# An antibody Fv against an Arthrobacter HAD domain protein

A leucine on a loop of the target lies between the antibody's two chains, with a helix carrying methionine, tyrosine and glutamates alongside. The target is a HAD domain-containing protein from Arthrobacter, possibly just one domain of it.

Target: MRKVSLYLDVDGVLCPFGAAGVTDWGTRWRMSNAGLLEVAYAGELVESLNTLSRTPGLRCVWLTSWEEMAPEYLCPAIGLAGREWPVLASSGPAGGEGWWKLRALQRDLEETAPDRAVWIDDQL

Starting Fv: VH: EVQLVESGAEVKKPGSSVKVSCKASGGTFSRSYFSWVRQAPGQGLEWMGGIFPKFDKINYAQKFQGRVTITADRSTSTVYMELSGLRSEDTAVYYCARADSSRYGLALDLWGRGTLVTVSS VL: QSVLTQPPSASGTPGQRVTISCSGSSSNIGTYYVYWYQQLPGTAPKLLIYRDSERPSGVPDRFSGSKSGTSASLAISGLRSEDEADYYCATVDSNPIAYVFGGGTKLTVL

Here is the predicted structure of the unmutated complex.
Amino acid sequence: MRKVSLYLDVDGVLCPFGAAGVTDWGTRWRMSNAGLLEVAYAGELVESLNTLSRTPGLRCVWLTSWEEMAPEYLCPAIGLAGREWPVLASSGPAGGEGWWKLRALQRDLEETAPDRAVWIDDQL
Amino acid sequence: EVQLVESGAEVKKPGSSVKVSCKASGGTFSRSYFSWVRQAPGQGLEWMGGIFPKFDKINYAQKFQGRVTITADRSTSTVYMELSGLRSEDTAVYYCARADSSRYGLALDLWGRGTLVTVSS
Amino acid sequence: QSVLTQPPSASGTPGQRVTISCSGSSSNIGTYYVYWYQQLPGTAPKLLIYRDSERPSGVPDRFSGSKSGTSASLAISGLRSEDEADYYCATVDSNPIAYVFGGGTKLTVL
Repeated sequence: MRKVSLYLDVDGVLCPFGAAGVTDWGTRWRMSNAGLLEVAYAGELVESLNTLSRTPGLRCVWLTSWEEMAPEYLCPAIGLAGREWPVLASSGPAGGEGWWKLRALQRDLEETAPDRAVWIDDQL
Repeated sequence: EVQLVESGAEVKKPGSSVKVSCKASGGTFSRSYFSWVRQAPGQGLEWMGGIFPKFDKINYAQKFQGRVTITADRSTSTVYMELSGLRSEDTAVYYCARADSSRYGLALDLWGRGTLVTVSS
Repeated sequence: QSVLTQPPSASGTPGQRVTISCSGSSSNIGTYYVYWYQQLPGTAPKLLIYRDSERPSGVPDRFSGSKSGTSASLAISGLRSEDEADYYCATVDSNPIAYVFGGGTKLTVL
């Protein structure tokens, strides 16, 4: 079976920054409290990700500055079935500036060796 | 070594304000949640509010809304809590505490030693 | 009135097992992970349990946490005199948005 790893960010991907640039008249977005943070999200996107996450051979991974707050608070707040997804964090102070997501990604790829990897991040 | 160092004990008169500082050292200030929790003598823990410096987000407990102000100074890695309109029932130990989002989510894994604020005439 | 309800006291004898309950609602324990804090006399609280049942490094495995529905429980097995402390459950509440603590349980080791 082919193994695919999907590395997913939150801000600008699952939860857009603010309401600026939204073209609908305020009923398209859902709002929720993700722990102590209020977030906006699209229910249809969450439903699509839940369906996608059940794909055999697909491993979903959090690669986000939310870190453990994504499975702990975002997932229950928006109904995303990502509570058991692994969370990648920065490697430490010496290696943590600017490129920490790429280094964390590279380390995970070396450890898990998937056949393919997909990285979704609005800052690429 | 990660530490939270709070400012020293204070004695205040009713009606005045107090500002307590909490300096974080040895940690990732910008990725932390900082919380202020107080404990009156013989009483339980009471959350007052907290701040996410990286999200520029502040939450206040409803009980303290309008009396408490929480701020952060990223350049000195210091969080502040100011409580105004002090009353005798505000006599308590004021703790700052931190959650490391990379390890424990919002669990407060690091606590200061506490600052005693005494309100008396 | 505490959002999370704990018994005000609990007791046990050395070597026994004691449990401390924490009751909440669907807006807090029913949605979010529960944390437990230990406060020894005269000291700041210390994180004991996170994510309902996980222990930070340095916390003995005789401390365990569990959750069912809107209730959580802390169990302490092999009770020792140094376990005499106040124990607080905590979580996030979404209505209203807050970090909430239980009222605390004073554990006495007889």

Structures and binding changes all come from a computational model that evaluates predicted interfaces, and none is measured. Numbering runs sequentially along each chain, not by an antibody scheme. Each design is compared with the parent, the best sequence so far.

## The heavy-chain loops over L36, E67 and M69

The first design has two heavy-chain replacements, K to N at position 54 and S to D at position 102. K54 hydrogen-bonds to the backbone of target S65, and the S102 backbone to target E67. Predicted binding is essentially unchanged, so the parent stays. N54 only grazes S65, and D102 rests against the like-charged E67, apparently at little net cost.

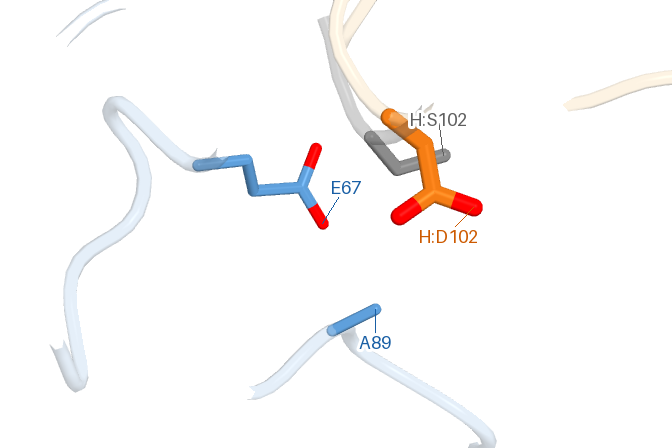
Heavy-chain S to D at position 102 near target E67 and A89, with the old side chain gray, the new one orange and the target blue. Only one of the repeated predictions is pictured each time, with dashes for its possible hydrogen bonds; only those that persist from model to model count as bonds in the text.

Next come heavy-chain F to I at position 52 and light-chain A to H at position 98. F52, in CDR-H2, lies against target L36, L37 and M69, while A98 just brushes L36. The modelled interaction gets weaker. No reliable pose emerges, and either replacement could be responsible.

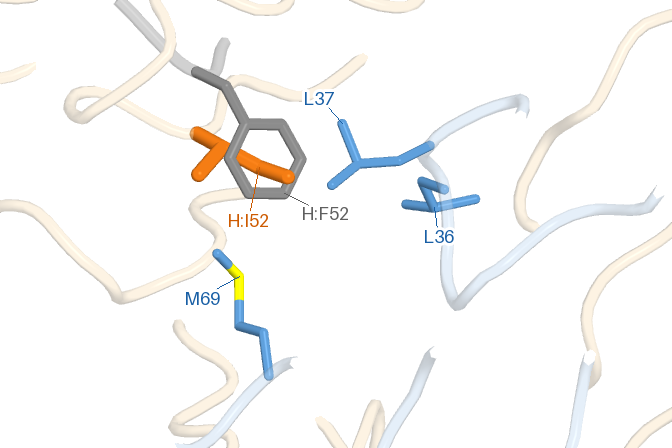
Heavy-chain F to I at position 52, with target L36, L37 and M69.

In heavy-chain CDR-H3, S to R at position 101 is paired with L to P at position 106. S101 hydrogen-bonds to target E67 and the E68 backbone and touches M69; L106 contacts target L36, M69 and Y73. This design is far less likely to bind, by the model, and its placement is uncertain. Arginine may be too bulky, and proline may distort the loop.

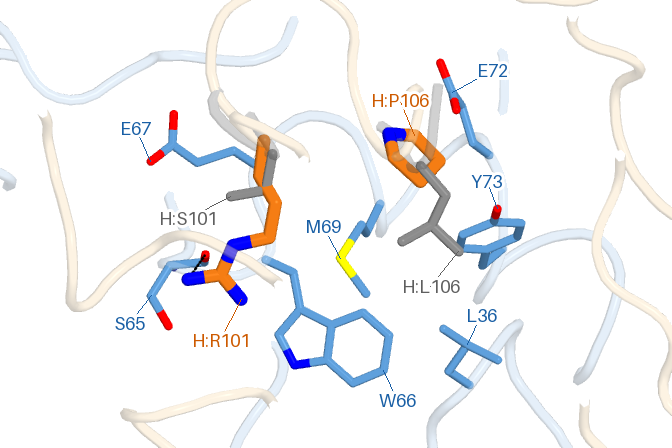
Heavy-chain S to R at position 101 and L to P at position 106, with target L36, E67, M69 and Y73.

Heavy-chain N to F at position 59 comes with L to V at position 106. N59 hydrogen-bonds to the backbone of target L36, whose side chain meets L106. Predicted binding is reduced, with no dependable pose. Phenylalanine cannot make that hydrogen bond and valine has less reach, but their effects cannot be separated.

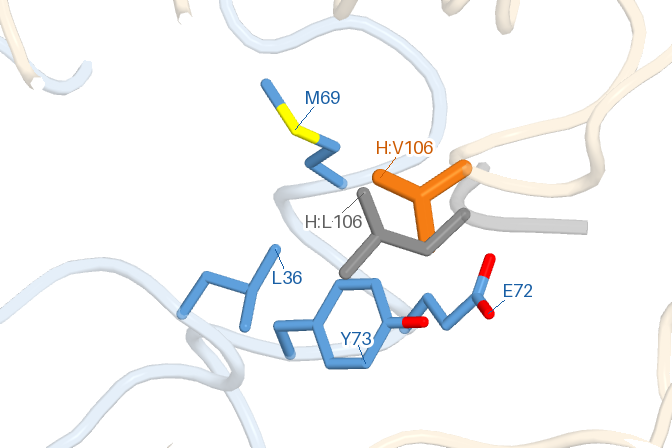
Heavy-chain L to V at position 106, with target L36, M69, E72 and Y73.

Heavy-chain L to P at position 106 now appears alone, removing the leucine that spans target L36, M69 and Y73. The modelled interaction weakens, and the complex is not confidently placed. Proline shortens the side chain and constrains the backbone, either of which could spoil the fit.

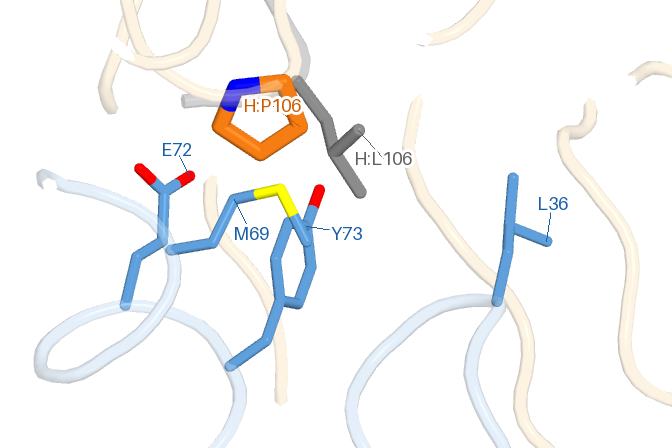
Heavy-chain L to P at position 106, with target L36, M69, E72 and Y73.

Heavy-chain F to L at position 52 exchanges the ring lying on target L36, L37 and M69 for a branched chain. By the model, binding becomes less likely. There is no trustworthy pose to inspect, but hydrophobicity alone seems insufficient here.

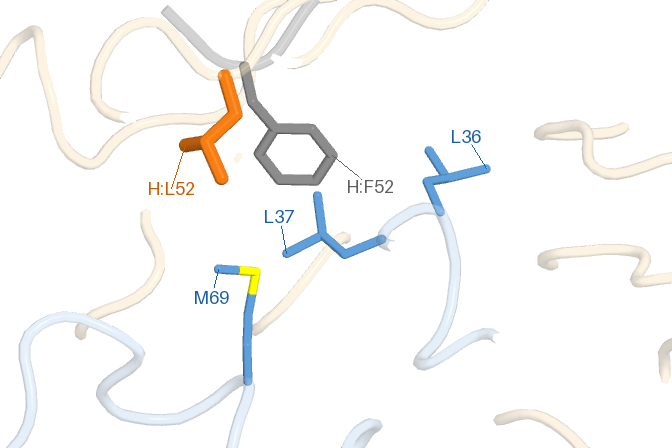
Heavy-chain F to L at position 52, with target L36, L37 and M69.

Heavy-chain F to M at position 52 puts an unbranched chain in place of the same ring. Predicted binding is improved, and this design becomes the parent. M52 keeps all three hydrophobic partners. Light-chain Y32 gains a hydrogen bond to the target G35 backbone, while light-chain Y35 loses one to target E72. Methionine probably combines reach with flexibility in a way that the ring and the shorter, branched chains do not.

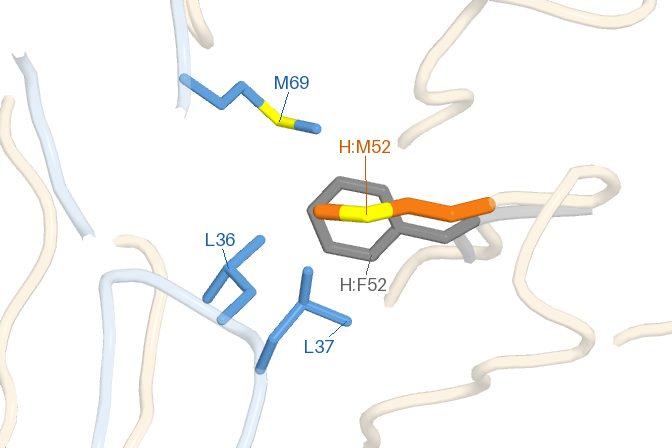
Heavy-chain F to M at position 52, with target L36, L37 and M69.

Heavy-chain K to R at position 54 replaces a lysine that, in this parent, touches target S65, bonds to its backbone and forms a salt bridge with target E67. The modelled interaction holds about level, and the lysine stays. R54 keeps only the backbone bond, while heavy-chain R31 gains contact with target S90 and W100. The salt bridge looks dispensable, or is offset by those contacts.

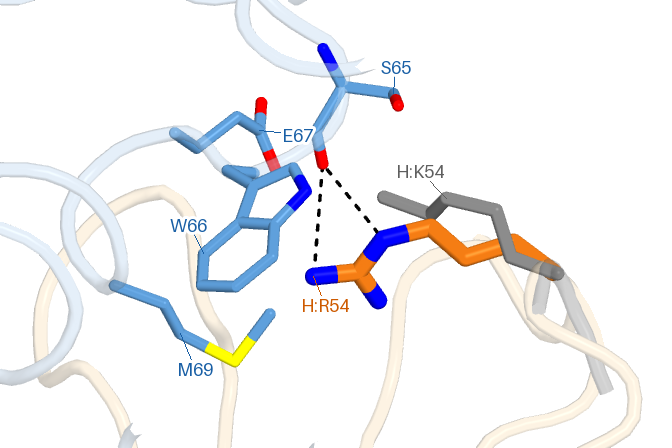
Heavy-chain K to R at position 54, with target S65, W66, E67 and M69.

## CDR-H3 and the light chain, from N33 to R83

Heavy-chain S to T at position 101 accompanies light-chain I to A at position 97. S101 bonds to target E67 and E68 and touches M69; I97 lies on target N33 and L36. The modelled interaction gets stronger, and both replacements carry forward. T101 retains only M69, A97 only N33, and light-chain R51 loses its salt bridge to target E68. These losses do not explain the gain, and neither replacement can take sole credit.

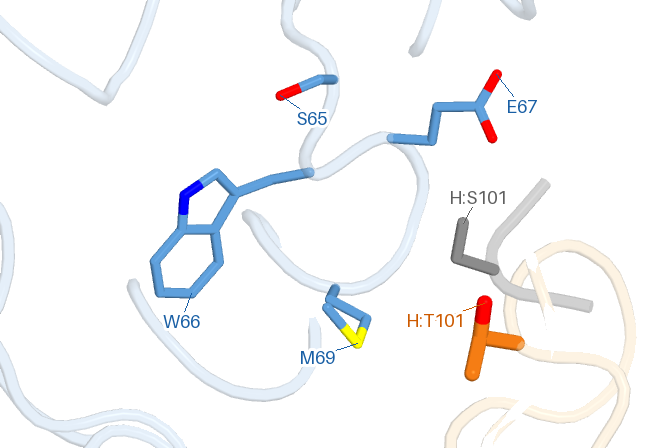
Heavy-chain S to T at position 101, with target S65, W66, E67 and M69.

The next design has heavy-chain T to R at position 101 and light-chain V to G at position 92. T101 rests on target M69, and V92 on target G35, L36 and Y73. Predicted binding is sharply reduced, leaving no credible pose. Arginine may crowd the interface, while glycine could leave a hole beside L36.

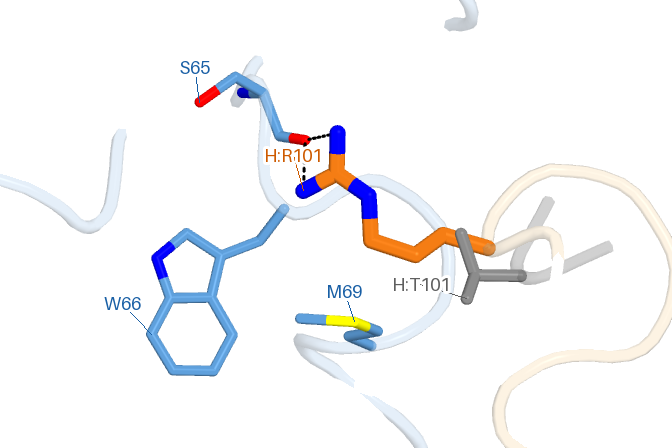
Heavy-chain T to R at position 101, with target S65, W66 and M69.

On the light chain, Y to K at position 33 joins S to I at position 94. Y33 touches target E72 and hydrogen-bonds to target R83; the S94 backbone bonds to target N33. The pair is more likely to bind, by the model, and becomes the parent. I94 keeps the backbone bond and adds packing against target N33 and A77, whereas K33 sits near the like-charged R83. Heavy-chain L106 now reaches target G35, light-chain R51 lies against target E72, and light-chain Y32 trades packing on G35 for a bond to the target Y73 backbone. The added packing may outweigh the charge mismatch, though neither replacement is tested alone.

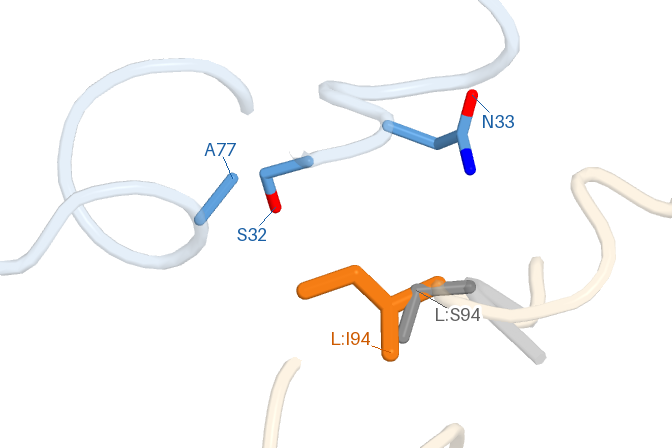
Light-chain S to I at position 94, with target S32, N33 and A77.

## Around G35, E72 and Y73

Heavy-chain L to A at position 106 is combined with light-chain Y to W at position 32. L106 covers target G35, L36 and Y73, and its backbone bonds to Y73. Y32 bonds to the backbones of target N33, G35 and Y73 and lies against Y73 and P76. The modelled interaction gets much weaker, and no pose is convincing. Alanine gives up most of the leucine's surface, and tryptophan is bulkier than tyrosine and lacks its hydroxyl, so both could contribute.

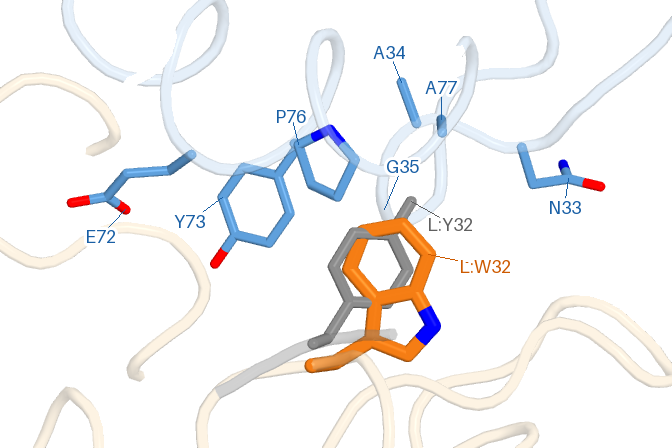
Light-chain Y to W at position 32, with target N33, G35, Y73 and P76.

The same two residues, both touching target G35 and Y73, change again: heavy-chain L to F at position 106 and light-chain Y to D at position 32. Predicted binding falls steeply. F106 preserves the leucine's contacts, but D32 hardly reaches G35 and Y73. Heavy-chain M52 loses target L36, heavy-chain K54 its bond to target S65, and light-chain T31 its contact with target P76. Losing the tyrosine is the likelier cause, although the larger F106 may also shift its neighbours.

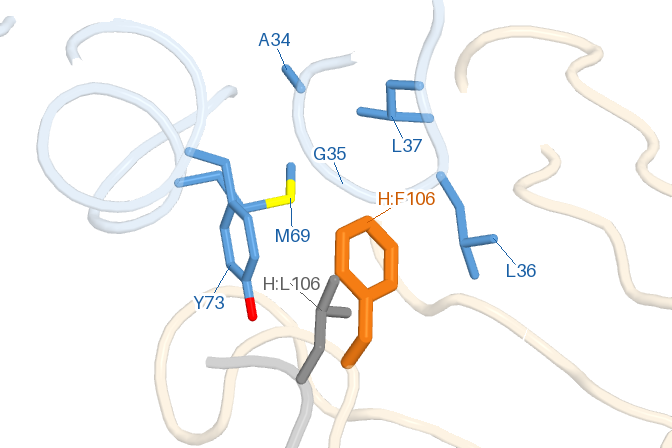
Heavy-chain L to F at position 106, with target G35, L36, M69 and Y73.

Heavy-chain G to L at position 105 comes with light-chain Y to R at position 35. G105 skims target E72 and Y73, and Y35 hydrogen-bonds to Y73. By the model, this design is much less likely to bind. L105 lies against target E68, M69, E72 and Y73, and R35 keeps the hydrogen bond. However, heavy-chain L106 loses target G35, light-chain V92 loses L36, and light-chain R51 stops packing against E72. The new side chains may gain their contacts by displacing more useful ones.

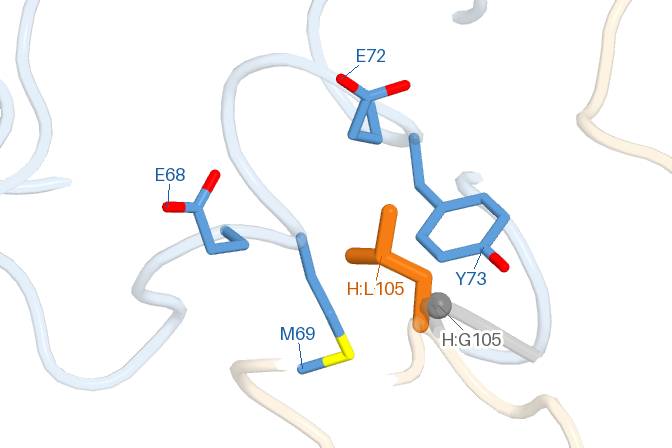
Heavy-chain G to L at position 105, with target E68, M69, E72 and Y73.

Two light-chain replacements follow, R to H at position 51 and I to T at position 94. R51 forms a salt bridge with target E72; I94 touches target N33 and A77 and bonds to N33 through its backbone. Predicted binding is greatly reduced. H51 makes only a hydrogen bond to E72, and T94 keeps only the packing on N33. A few contacts appear elsewhere, but light-chain Y32 loses its bond to the target Y73 backbone. Weaker charge pairing and a smaller hydrophobic surface are both plausible causes.

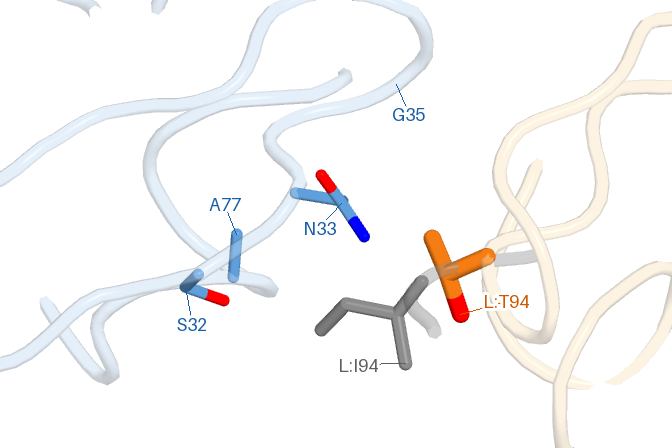
Light-chain I to T at position 94, with target S32, N33, G35 and A77.

Heavy-chain L to M at position 106 is paired with light-chain Y to N at position 99. L106 contacts target G35, L36 and Y73, while Y99 only grazes L36. The modelled interaction weakens greatly. M106 misses G35, and N99 remains marginal. Heavy-chain M52 loses L36, and light-chain T31 and Y32 each lose a contact. Methionine may fit less well, or Y99 may support the binding loops from behind.

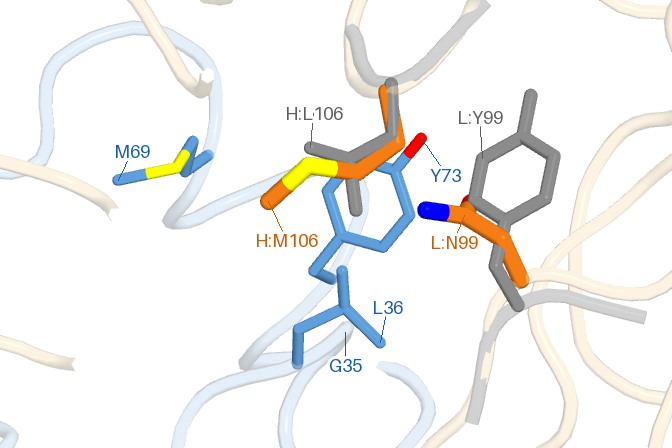
Heavy-chain L to M at position 106 and light-chain Y to N at position 99, with target G35, L36, M69 and Y73.

Heavy-chain K to R at position 54 returns together with L to P at position 106. K54 engages target S65 and E67, and L106 target G35, L36 and Y73. Binding is far less likely, by the model, and the pose is unresolved. Proline is the main suspect: in earlier parents it reduced predicted binding by itself, whereas arginine made little difference.

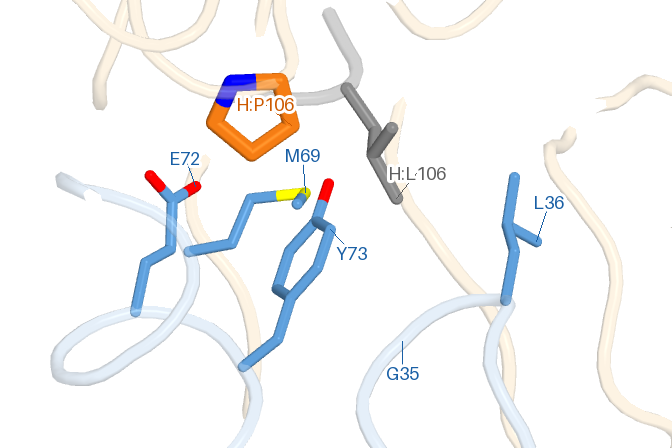
Heavy-chain L to P at position 106, with target G35, L36, M69 and Y73.

## What the target asks of a binder

The best design carries heavy-chain M52 and T101 with light-chain K33, I94 and A97. Its predicted binding is greatly improved over the start, with moderate confidence in the interface.

Final Fv: VH: EVQLVESGAEVKKPGSSVKVSCKASGGTFSRSYFSWVRQAPGQGLEWMGGIMPKFDKINYAQKFQGRVTITADRSTSTVYMELSGLRSEDTAVYYCARADTSRYGLALDLWGRGTLVTVSS VL: QSVLTQPPSASGTPGQRVTISCSGSSSNIGTYKVYWYQQLPGTAPKLLIYRDSERPSGVPDRFSGSKSGTSASLAISGLRSEDEADYYCATVDINPAAYVFGGGTKLTVL

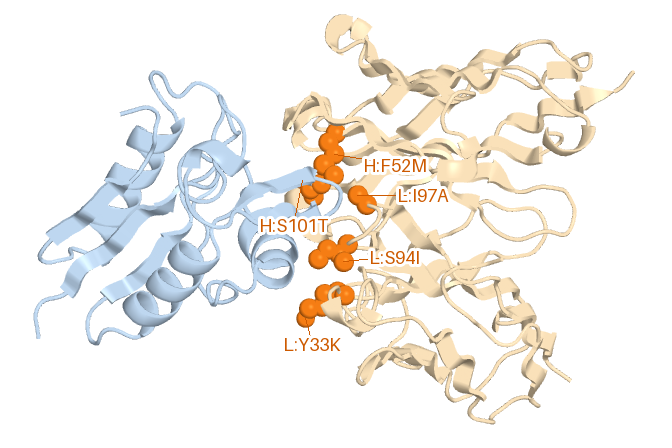
The final complex, with the target pale blue, the binder pale orange and side chains that differ from the start as orange spheres.

The predictions favor closely fitted hydrophobic cover over target L36, L37, M69 and Y73. At heavy-chain position 52, methionine does best, followed by phenylalanine, while the branched replacements fare poorly. Heavy-chain position 106 favors leucine: every design that changes it loses predicted binding, though only proline is tested alone.

The evidence elsewhere comes mostly from paired replacements. On the light chain, it favors tyrosine at position 32 for backbone hydrogen bonds, valine at 92 and isoleucine at 94 for packing, and arginine at 51 opposite target E72. On the heavy chain, it favors small residues at 101 and 105, while position 54, beside target S65 and E67, is more tolerant.

The predictions argue against proline at heavy-chain 106, arginine at heavy-chain 101, loss of light-chain Y32, and added bulk that disturbs the packing around target G35 and L36.